# Designing a nanobody against a Rhizobium DUF982 protein

The target is a DUF982 domain-containing protein from an unclassified Rhizobium.

Target sequence: MGSDLWEQPVEVTVDCGDHFKSIRNCRDAIAYMMTSWPGERRASFSFARRIILKAIDGRAKAADAAAAFKAAAIEAGLIK

Starting nanobody, numbered sequentially along the chain: DVQLVESGGGLVQAGGSLRLSCAASGFTSGIYILYWGRQAPGKGREWVSGILNIGGIIAYASSVKGRFTISRDNAKNTLYLQMNNLKPEDTALYYCVKEDLSESPDGDVLVSNYYWGQGTQVTVSS

Modelled complex:
């Protein structure tokens, strides 16, 4: 099961806002969430993580995972 | 039931290498992350590197990428951290963690439960 490229990458902060990273697929998204997520892991984080893992297993669409990730990142203030 | 025991810490000169081990027992099925964290004196905990047990997904903190390599021996239920080109700022208590991801009752989210090792001290002298 591979990672499919998202049609629109999501630009998120890294290094406390000093830099940005382009998240282009579910595997990169879950790695970012494991390592870089600041502060509180709210319900939107937990939901996005679930959908992303489903998409990695081929049980959800990559587009739905991308949308859930973006929504969680917006809520957390991580969007460029 | 889950037990995590770290070893391999010690005193090493800057530029040196160490390999940490985390012996794990009491594992159950499901989705989990095995990871290393560290805590330097007077500082908060830092997530270092981890392996998600599905999808072959490995992640590193930016501060250690390219210098540290995480691996797992499934037959021995052991997590390793190979630490190369060590720097004084890598001095910390290193601990391994099992983060179990379980479904909420409605299946919409994954909830984390944590099991912690006691840690092994790494001291890097200049």
């Amino acid at each position: 099961m591979g990672s499919d490229l998202w049609e629109q990458p999501v630009e998120v902060t890294v290094d406390c806002g000093d830099h940005f990273k382009s998240i282009r697929n579910c595997r990169d998204a879950i790695a970012y969430m494991m390592t870089s997520w600041p502060g509180e892991r709210r319900a939107s984080f937990s939901f996005a993580r679930r959908i992303i893992l489903k998409a990695i297993d081929g049980r959800a669409k990559a587009a739905d995972a991308a949308a859930a990730f973006k929504a969680a990142a917006i809520e957390a203030g991580l969007i460029k | 039931d889950v037990q995590l025991v770290e070893s391999g810490g010690g005193l090493v000169q800057a530029g040196g290498s160490l390999r940490l081990s985390c012996a794990a027992s009491g594992f159950t099925s499901g989705i989990y992350i095995l990871y290393w964290g560290r805590q330097a004196p007077g500082k908060g905990r830092e997530w270092v590197s981890g392996i998600l047990n599905i999808g072959g997904i490995i992640a590193y903190a930016s501060s250690v990428k390219g210098r540290f390599t995480i691996s797992r021996d499934n037959a021995k239920n052991t997590l390793y951290l190979q630490m190369n080109n060590l720097k004084p700022e890598d001095t910390a208590l290193y601990y391994c963690v099992k983060e179990d991801l379980s479904e909420s009752p409605d299946g919409d989210v994954l909830v984390s439960n944590y099991y912690w090792g006691q840690g092994t001290q790494v001291t890097v002298s200049s």

Nothing here is measured in a lab: all structures and outcomes are computed predictions.

## L110M and N113P

Problem: In the binder's CDR3, L110 rests against target R50 and hydrogen bonds to target R49 through its backbone, while N113 has no consistent partner. What do methionine and proline do here?

Solution: The candidate underperforms badly in silico, so the starting design remains the parent sequence. It has no reliable placement on the target, leaving no new contacts to read. Proline may restrict the loop's shape.

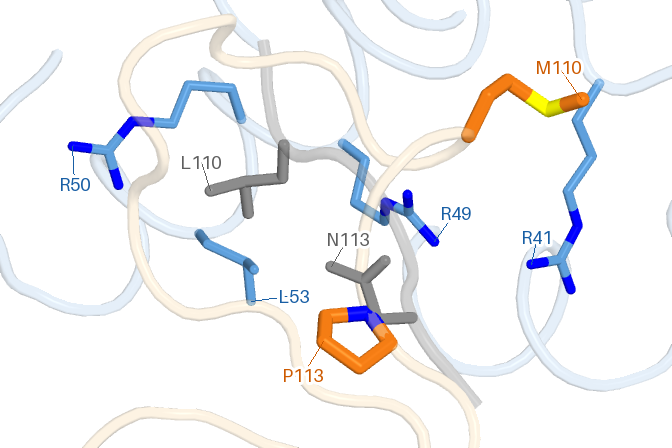
L110M and N113P overlaid on the parent's pose near target R41, R49, R50 and L53, with old side chains gray, new ones orange and target residues blue. In every panel, a dashed line is a polar contact in that particular model; the text counts only contacts that most of the models share.

## I33V, I57L, S112R and Y114N

Problem: Binder I33 lies against target M34, and binder I57 against target R27 and I30. In CDR3, S112 hydrogen bonds to target R49 and Y114 grazes target R41. How do these four mutations fare?

Solution: Predicted affinity is much lower, and the parent sequence stays. The binding geometry is uncertain, but arginine in place of a hydroxyl beside target R49 could bring repulsion.

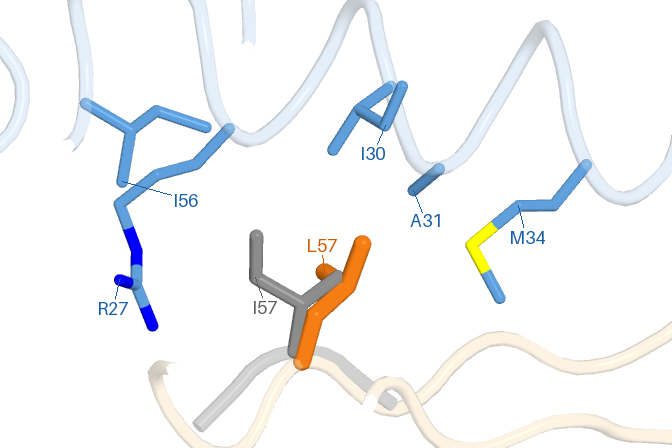
I57L overlaid on the parent's pose near target R27, I30, A31, M34 and I56.

## G50S and I54E

Problem: In CDR2, G50 skims target M34 and I54 leans on target L53. What happens when both become polar?

Solution: The pair is computed to be strongly unfavorable and is dropped. No trustworthy complex emerges. A charged glutamate is plausibly a poor partner for the target's leucine, though the serine may also contribute.

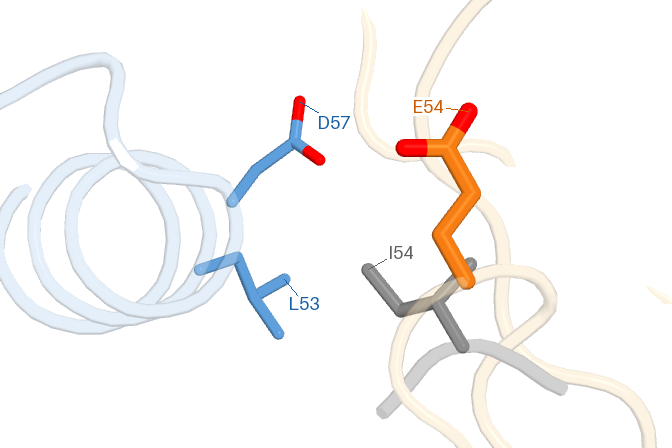
I54E with target L53 and D57.

## G50H, L52A, I54L and D108R

Problem: Binder I54 contacts target L53. The other positions touch lightly: G50 at target M34, L52 at target I30, M34 and L53, and D108 at target F47 and R50. Do such marginal contacts leave room for change?

Solution: This candidate falls far below the parent sequence in silico and is discarded. Its docking is unresolved. Alanine removes hydrophobic surface, and arginine puts positive charge near target R50; either might hurt.

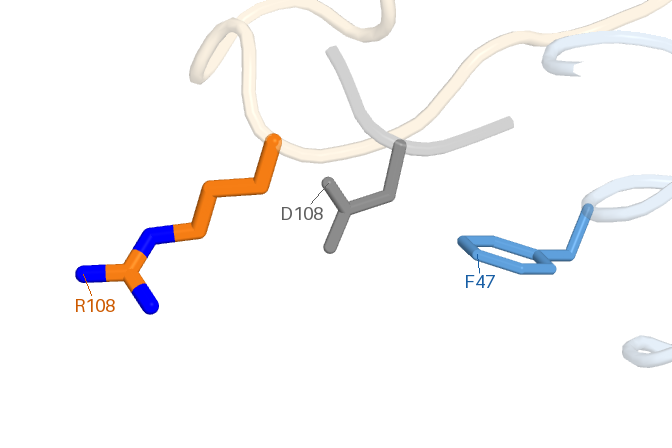
D108R overlaid on the parent's pose near target F47.

## L101I and Y114R

Problem: Binder L101 lies along target R49, and binder Y114 brushes target R41. How does an isomer swap fare alongside a new arginine?

Solution: Predicted affinity drops sharply, so neither mutation is kept. The model cannot place the binder with confidence. Earlier branching may fit less well against target R49, or the added charge may repel target R41.

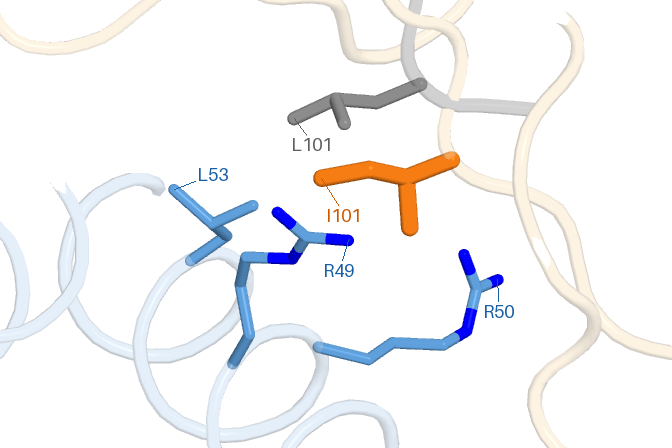
L101I with target R49, R50 and L53.

## L52Y and I57V

Problem: Binder L52 just reaches target I30, M34 and L53, while binder I57 covers target R27 and I30. What follows from enlarging one and trimming the other?

Solution: The result is computed to be highly unfavorable, leaving the parent sequence in place. With no dependable complex to inspect, crowding by tyrosine and lost packing at valine are both only possibilities.

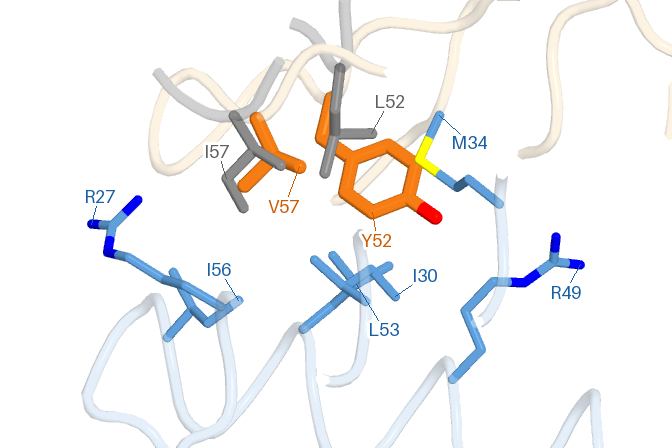
I57V and L52Y with target R27, I30, M34, R49, L53 and I56.

## G107N, V109P, L110W and S112D

Problem: In CDR3, G107 grazes target R50, V109 sits against target S46 and F47, L110 meets target R50, and both S112 and the L110 backbone hydrogen bond to target R49. How does this remodelled loop perform?

Solution: It underperforms by a wide margin in silico and is set aside. No clear binding mode appears. Aspartate could complement target R49, but losing glycine and adding proline may distort the loop.

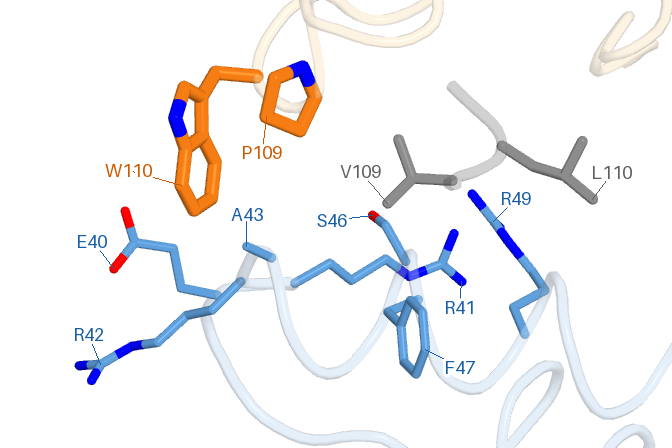
V109P and L110W overlaid on the parent's pose near target E40, R41, R42, A43, S46, F47 and R49.

## I57F and L110M

Problem: Binder I57 contacts target R27 and I30, and binder L110 contacts target R49 and R50. Is it enough that both stay hydrophobic?

Solution: Predicted affinity is far lower, and the parent sequence is retained. The complex is again poorly defined. Side-chain shape probably matters too, although L110M, never tested alone, cannot take the blame.

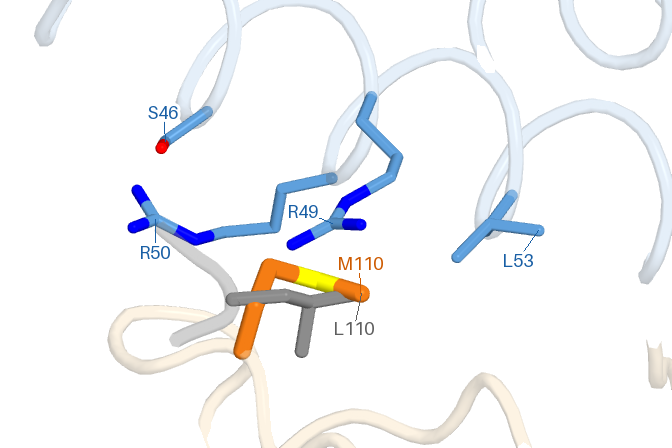
L110M with target S46, R49, R50 and L53.

## G107Q and V111Q

Problem: Binder G107 and V111 make only glancing contact, with target R50 and R49 respectively. What does glutamine do at both?

Solution: The mutations are computed to be very unfavorable and are not kept. No credible placement results. Such faint contacts do not explain the loss, but glycine may permit a backbone turn that glutamine resists.

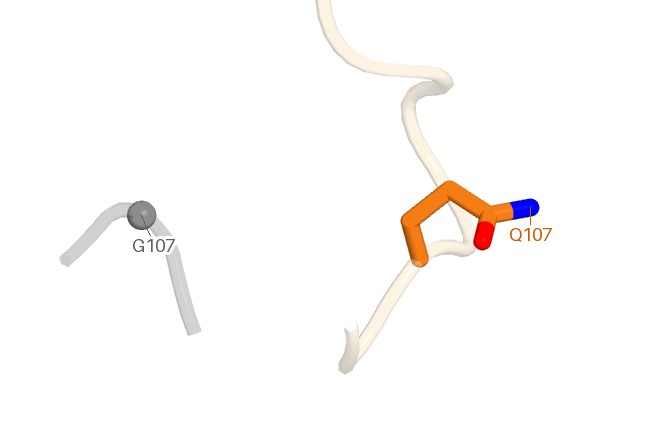
G107Q overlaid on the parent's pose, with no target residue close enough to draw.

## V109G and L110F

Problem: Binder V109 rests on target S46 and F47. Its neighbor L110 meets target R50 and makes a backbone hydrogen bond to target R49. What if the first loses its side chain and the second gains a ring?

Solution: The candidate greatly outperforms in silico and becomes the parent sequence. F110 lies against target R50 and L53, without the backbone bond, while G109 only skims target S46, F47 and R50. Binder Y35 gains packing with target M34 and a hydrogen bond to target R41, and binder L52 settles against target L53. Binder W47 loses its packing with target M34, as does binder E103 with target R50.

A flat ring suits both a leucine and an arginine's long side chain, so F110 may anchor the loop, though the two mutations are not separated.

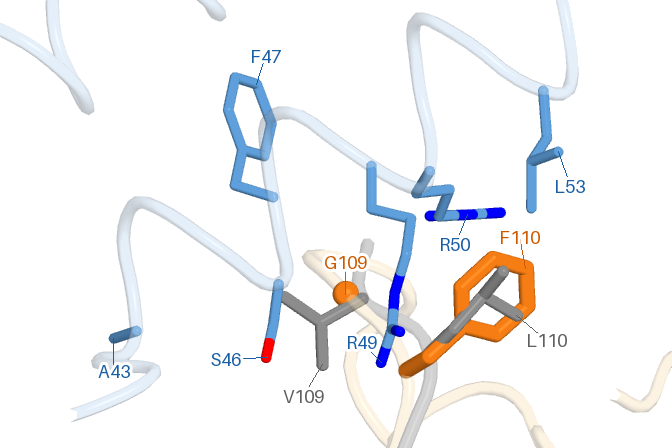
L110F and V109G with target A43, S46, F47, R49, R50 and L53.

## I33M, L52V, I54P and G109D

Problem: Binder I33 now contacts target M34, and binder L52 spans target M34 and L53. Binder I54 grazes target L53, and G109 skims target S46, F47 and R50. How does this combination compare?

Solution: Predicted affinity is much lower, so the parent sequence holds. M33 and V52 keep target M34, but V52 no longer reaches target L53. P54 meets target I56 and D57, and D109 brushes target R50. Binder W47 regains target M34, and binder E103 forms a salt bridge with target K54. These gains apparently cannot offset binder Y35 losing target M34 and R41, and binder I57 losing target M34.

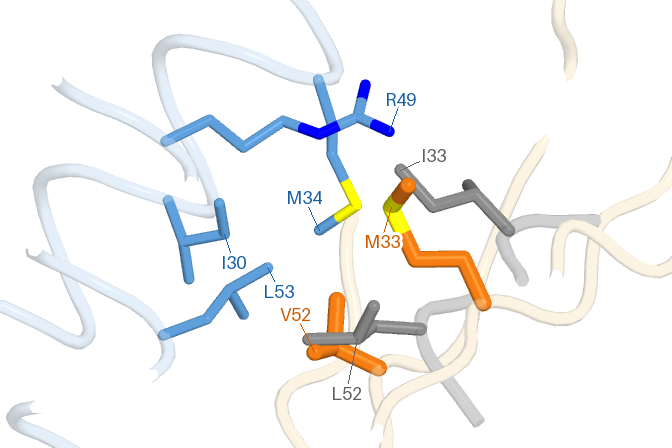
L52V and I33M with target I30, M34, R49 and L53.

## Y35I and G109T

Problem: In CDR1, Y35 presses against target M34 and hydrogen bonds to target R41, while G109 in CDR3 skims target S46, F47 and R50. What do two branched replacements do?

Solution: The candidate underperforms in silico and is dropped. I35 has no lasting contact, and T109 only grazes target R50. Binder L52, I54 and D108 gain contacts, but binder W47 and I57 lose packing, and binder E99 loses its salt bridge to target R41. Isoleucine lacks tyrosine's reach and hydroxyl, which may help hold that arginine in place.

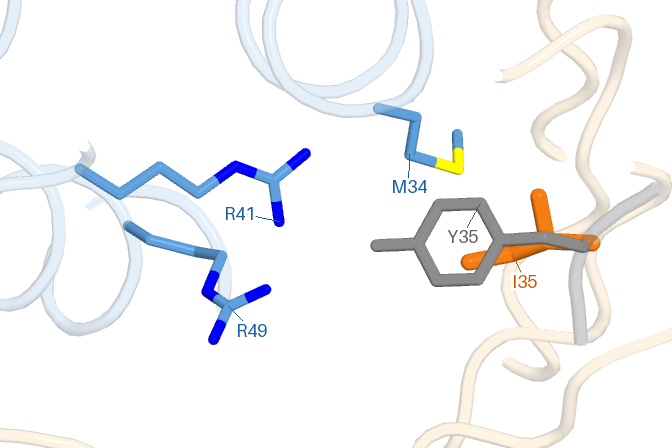
Y35I with target M34, R41 and R49.

## I51W and I58T

Problem: In CDR2, I51 lightly touches target M34 and I58 lightly touches target A31. What do tryptophan and threonine bring?

Solution: The pair is computed to be favorable, and both mutations enter the parent sequence. Their contacts stay faint: W51 with target M34, T58 with target A31 and M34. Binder L52 gains packing with target I30, while binder I57 loses target M34. The benefit may be indirect, through a small shift of CDR2.

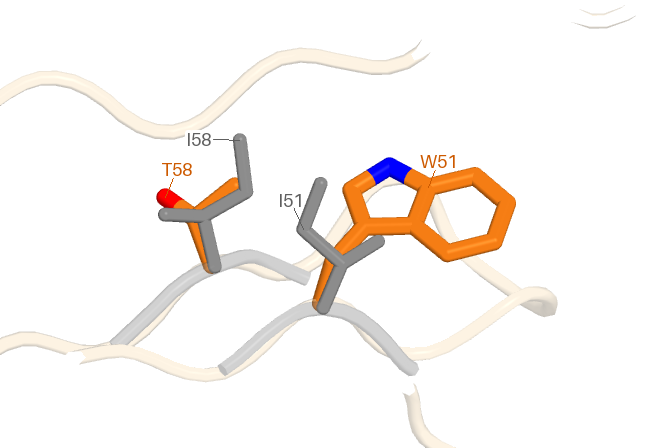
I58T and I51W, with no target residue close enough to draw.

## G56E, S102R, G109V and Y114F

Problem: Binder G56 grazes target R27, Y114 grazes target R41, and G109 skims target S46, F47 and R50. Binder S102 has no regular partner. How do these peripheral mutations fare?

Solution: Predicted affinity is higher, and all four join the parent sequence. E56 and V109 just reach target R27 and R50 respectively, while R102 and F114 make no persistent contact. Binder D108 gains a backbone hydrogen bond to target R50, but the contacts do not reveal which mutation helps. Valine's return suggests that the earlier gain did not require glycine at 109.

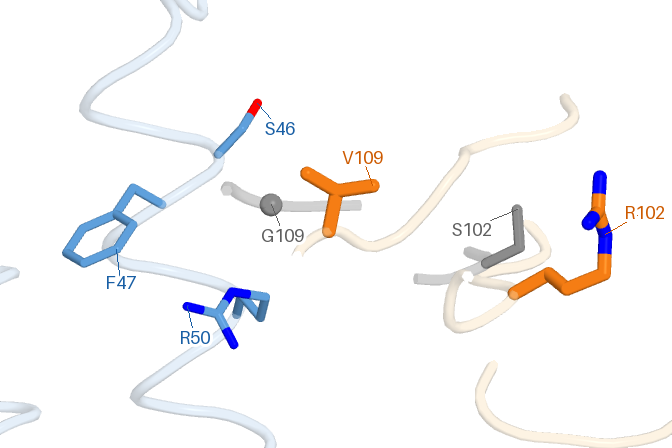
G109V and S102R with target S46, F47 and R50.

## L52F and G107A

Problem: Binder L52 now nestles among target I30, M34 and L53, and the backbone of binder G107 hydrogen bonds to target R50 and K54. What happens when both grow?

Solution: The candidate heavily underperforms in silico and is not adopted. Its position on the target is uncertain. The ring may overfill leucine's space, or alanine may disturb the hydrogen-bonding turn.

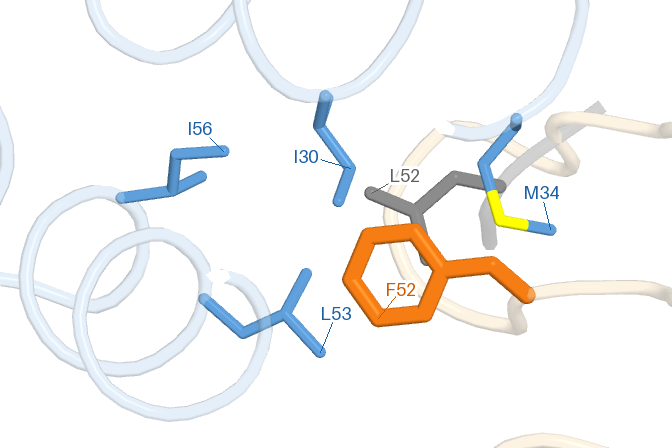
L52F with target I30, M34, L53 and I56.

## I54F and L101K

Problem: Binder I54 lies against target I56, and binder L101 against target R49. What do an aromatic ring and a positive charge do there?

Solution: They are computed to be strongly unfavorable, so the parent sequence stands. No convincing complex forms. Lysine may repel target R49, and phenylalanine may not fit where isoleucine does.

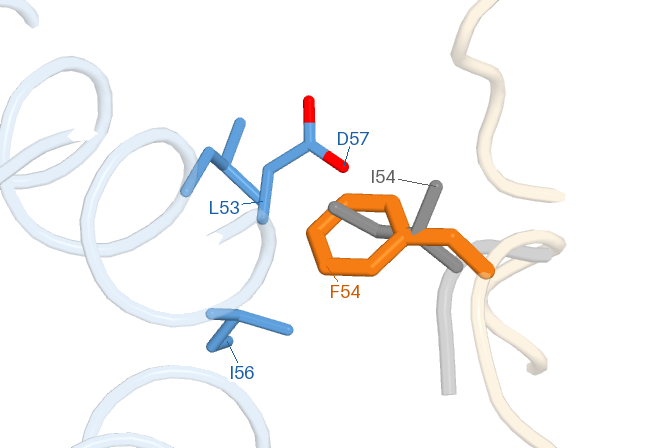
I54F overlaid on the parent's pose near target L53, I56 and D57.

## G55N and V109L

Problem: Binder G55 makes a backbone hydrogen bond to target R27, and binder V109 brushes target R50. How do larger side chains fare?

Solution: Predicted affinity falls steeply, and neither mutation is kept. The model finds no reliable arrangement. Asparagine might disturb the CDR2 turn, though an effect of leucine cannot be excluded.

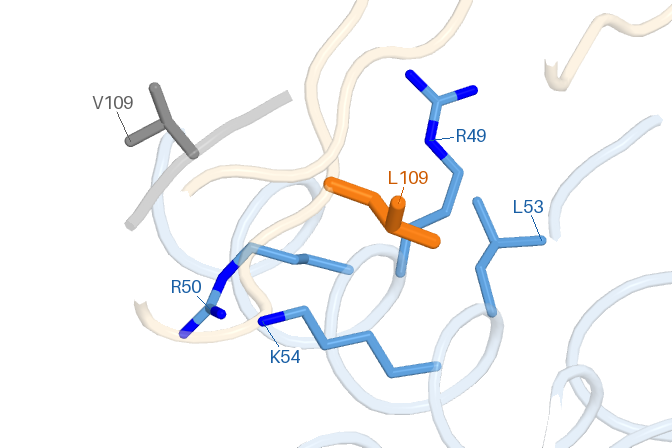
V109L overlaid on the parent's pose near target R49, R50, L53 and K54.

## The resulting design

The best design carries I51W, G56E, I58T, S102R, L110F and Y114F, with position 109 back at valine. It far outperforms the start in silico, and its interface is confidently predicted.

Final sequence: DVQLVESGGGLVQAGGSLRLSCAASGFTSGIYILYWGRQAPGKGREWVSGWLNIGEITAYASSVKGRFTISRDNAKNTLYLQMNNLKPEDTALYYCVKEDLRESPDGDVFVSNFYWGQGTQVTVSS

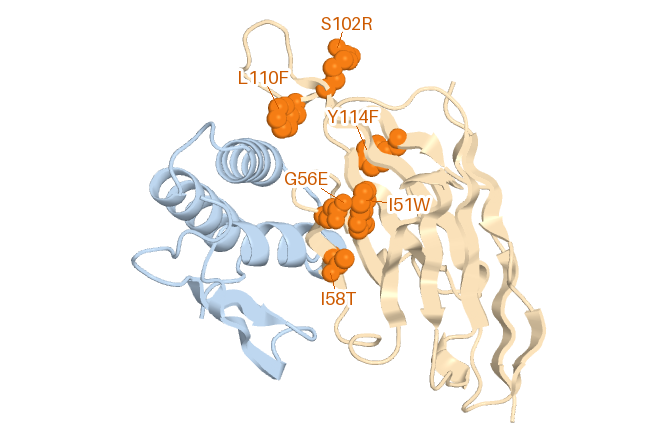
The whole final complex, with the target pale blue, the binder pale orange and side chains that differ from the start as orange spheres.

## What this target wants

The predictions favor hydrophobic coverage of the target's helical residues I30, A31, M34, L53 and I56. The binder supplies aliphatic side chains at I33, L52, I54, I57 and A59, plus rings at Y35, which also hydrogen bonds to target R41, and F110, against target R50 and L53.

The target's basic residues are best met by acids and hydrogen bond acceptors. Binder E99 pairs with target R41 and R49, and binder E103 with target K54 and R59. Binder S112 hydrogen bonds to target R49, with L101 lying alongside. The binder's backbone engages target R27 through G55, and target R50 through G107 and D108.

Since every candidate combines mutations, the warnings are inferences. The predictions argue against adding positive charge facing target R41, R49 or R50, resizing binder L52, removing binder Y35, or replacing the binder's glycines at 55 and 107.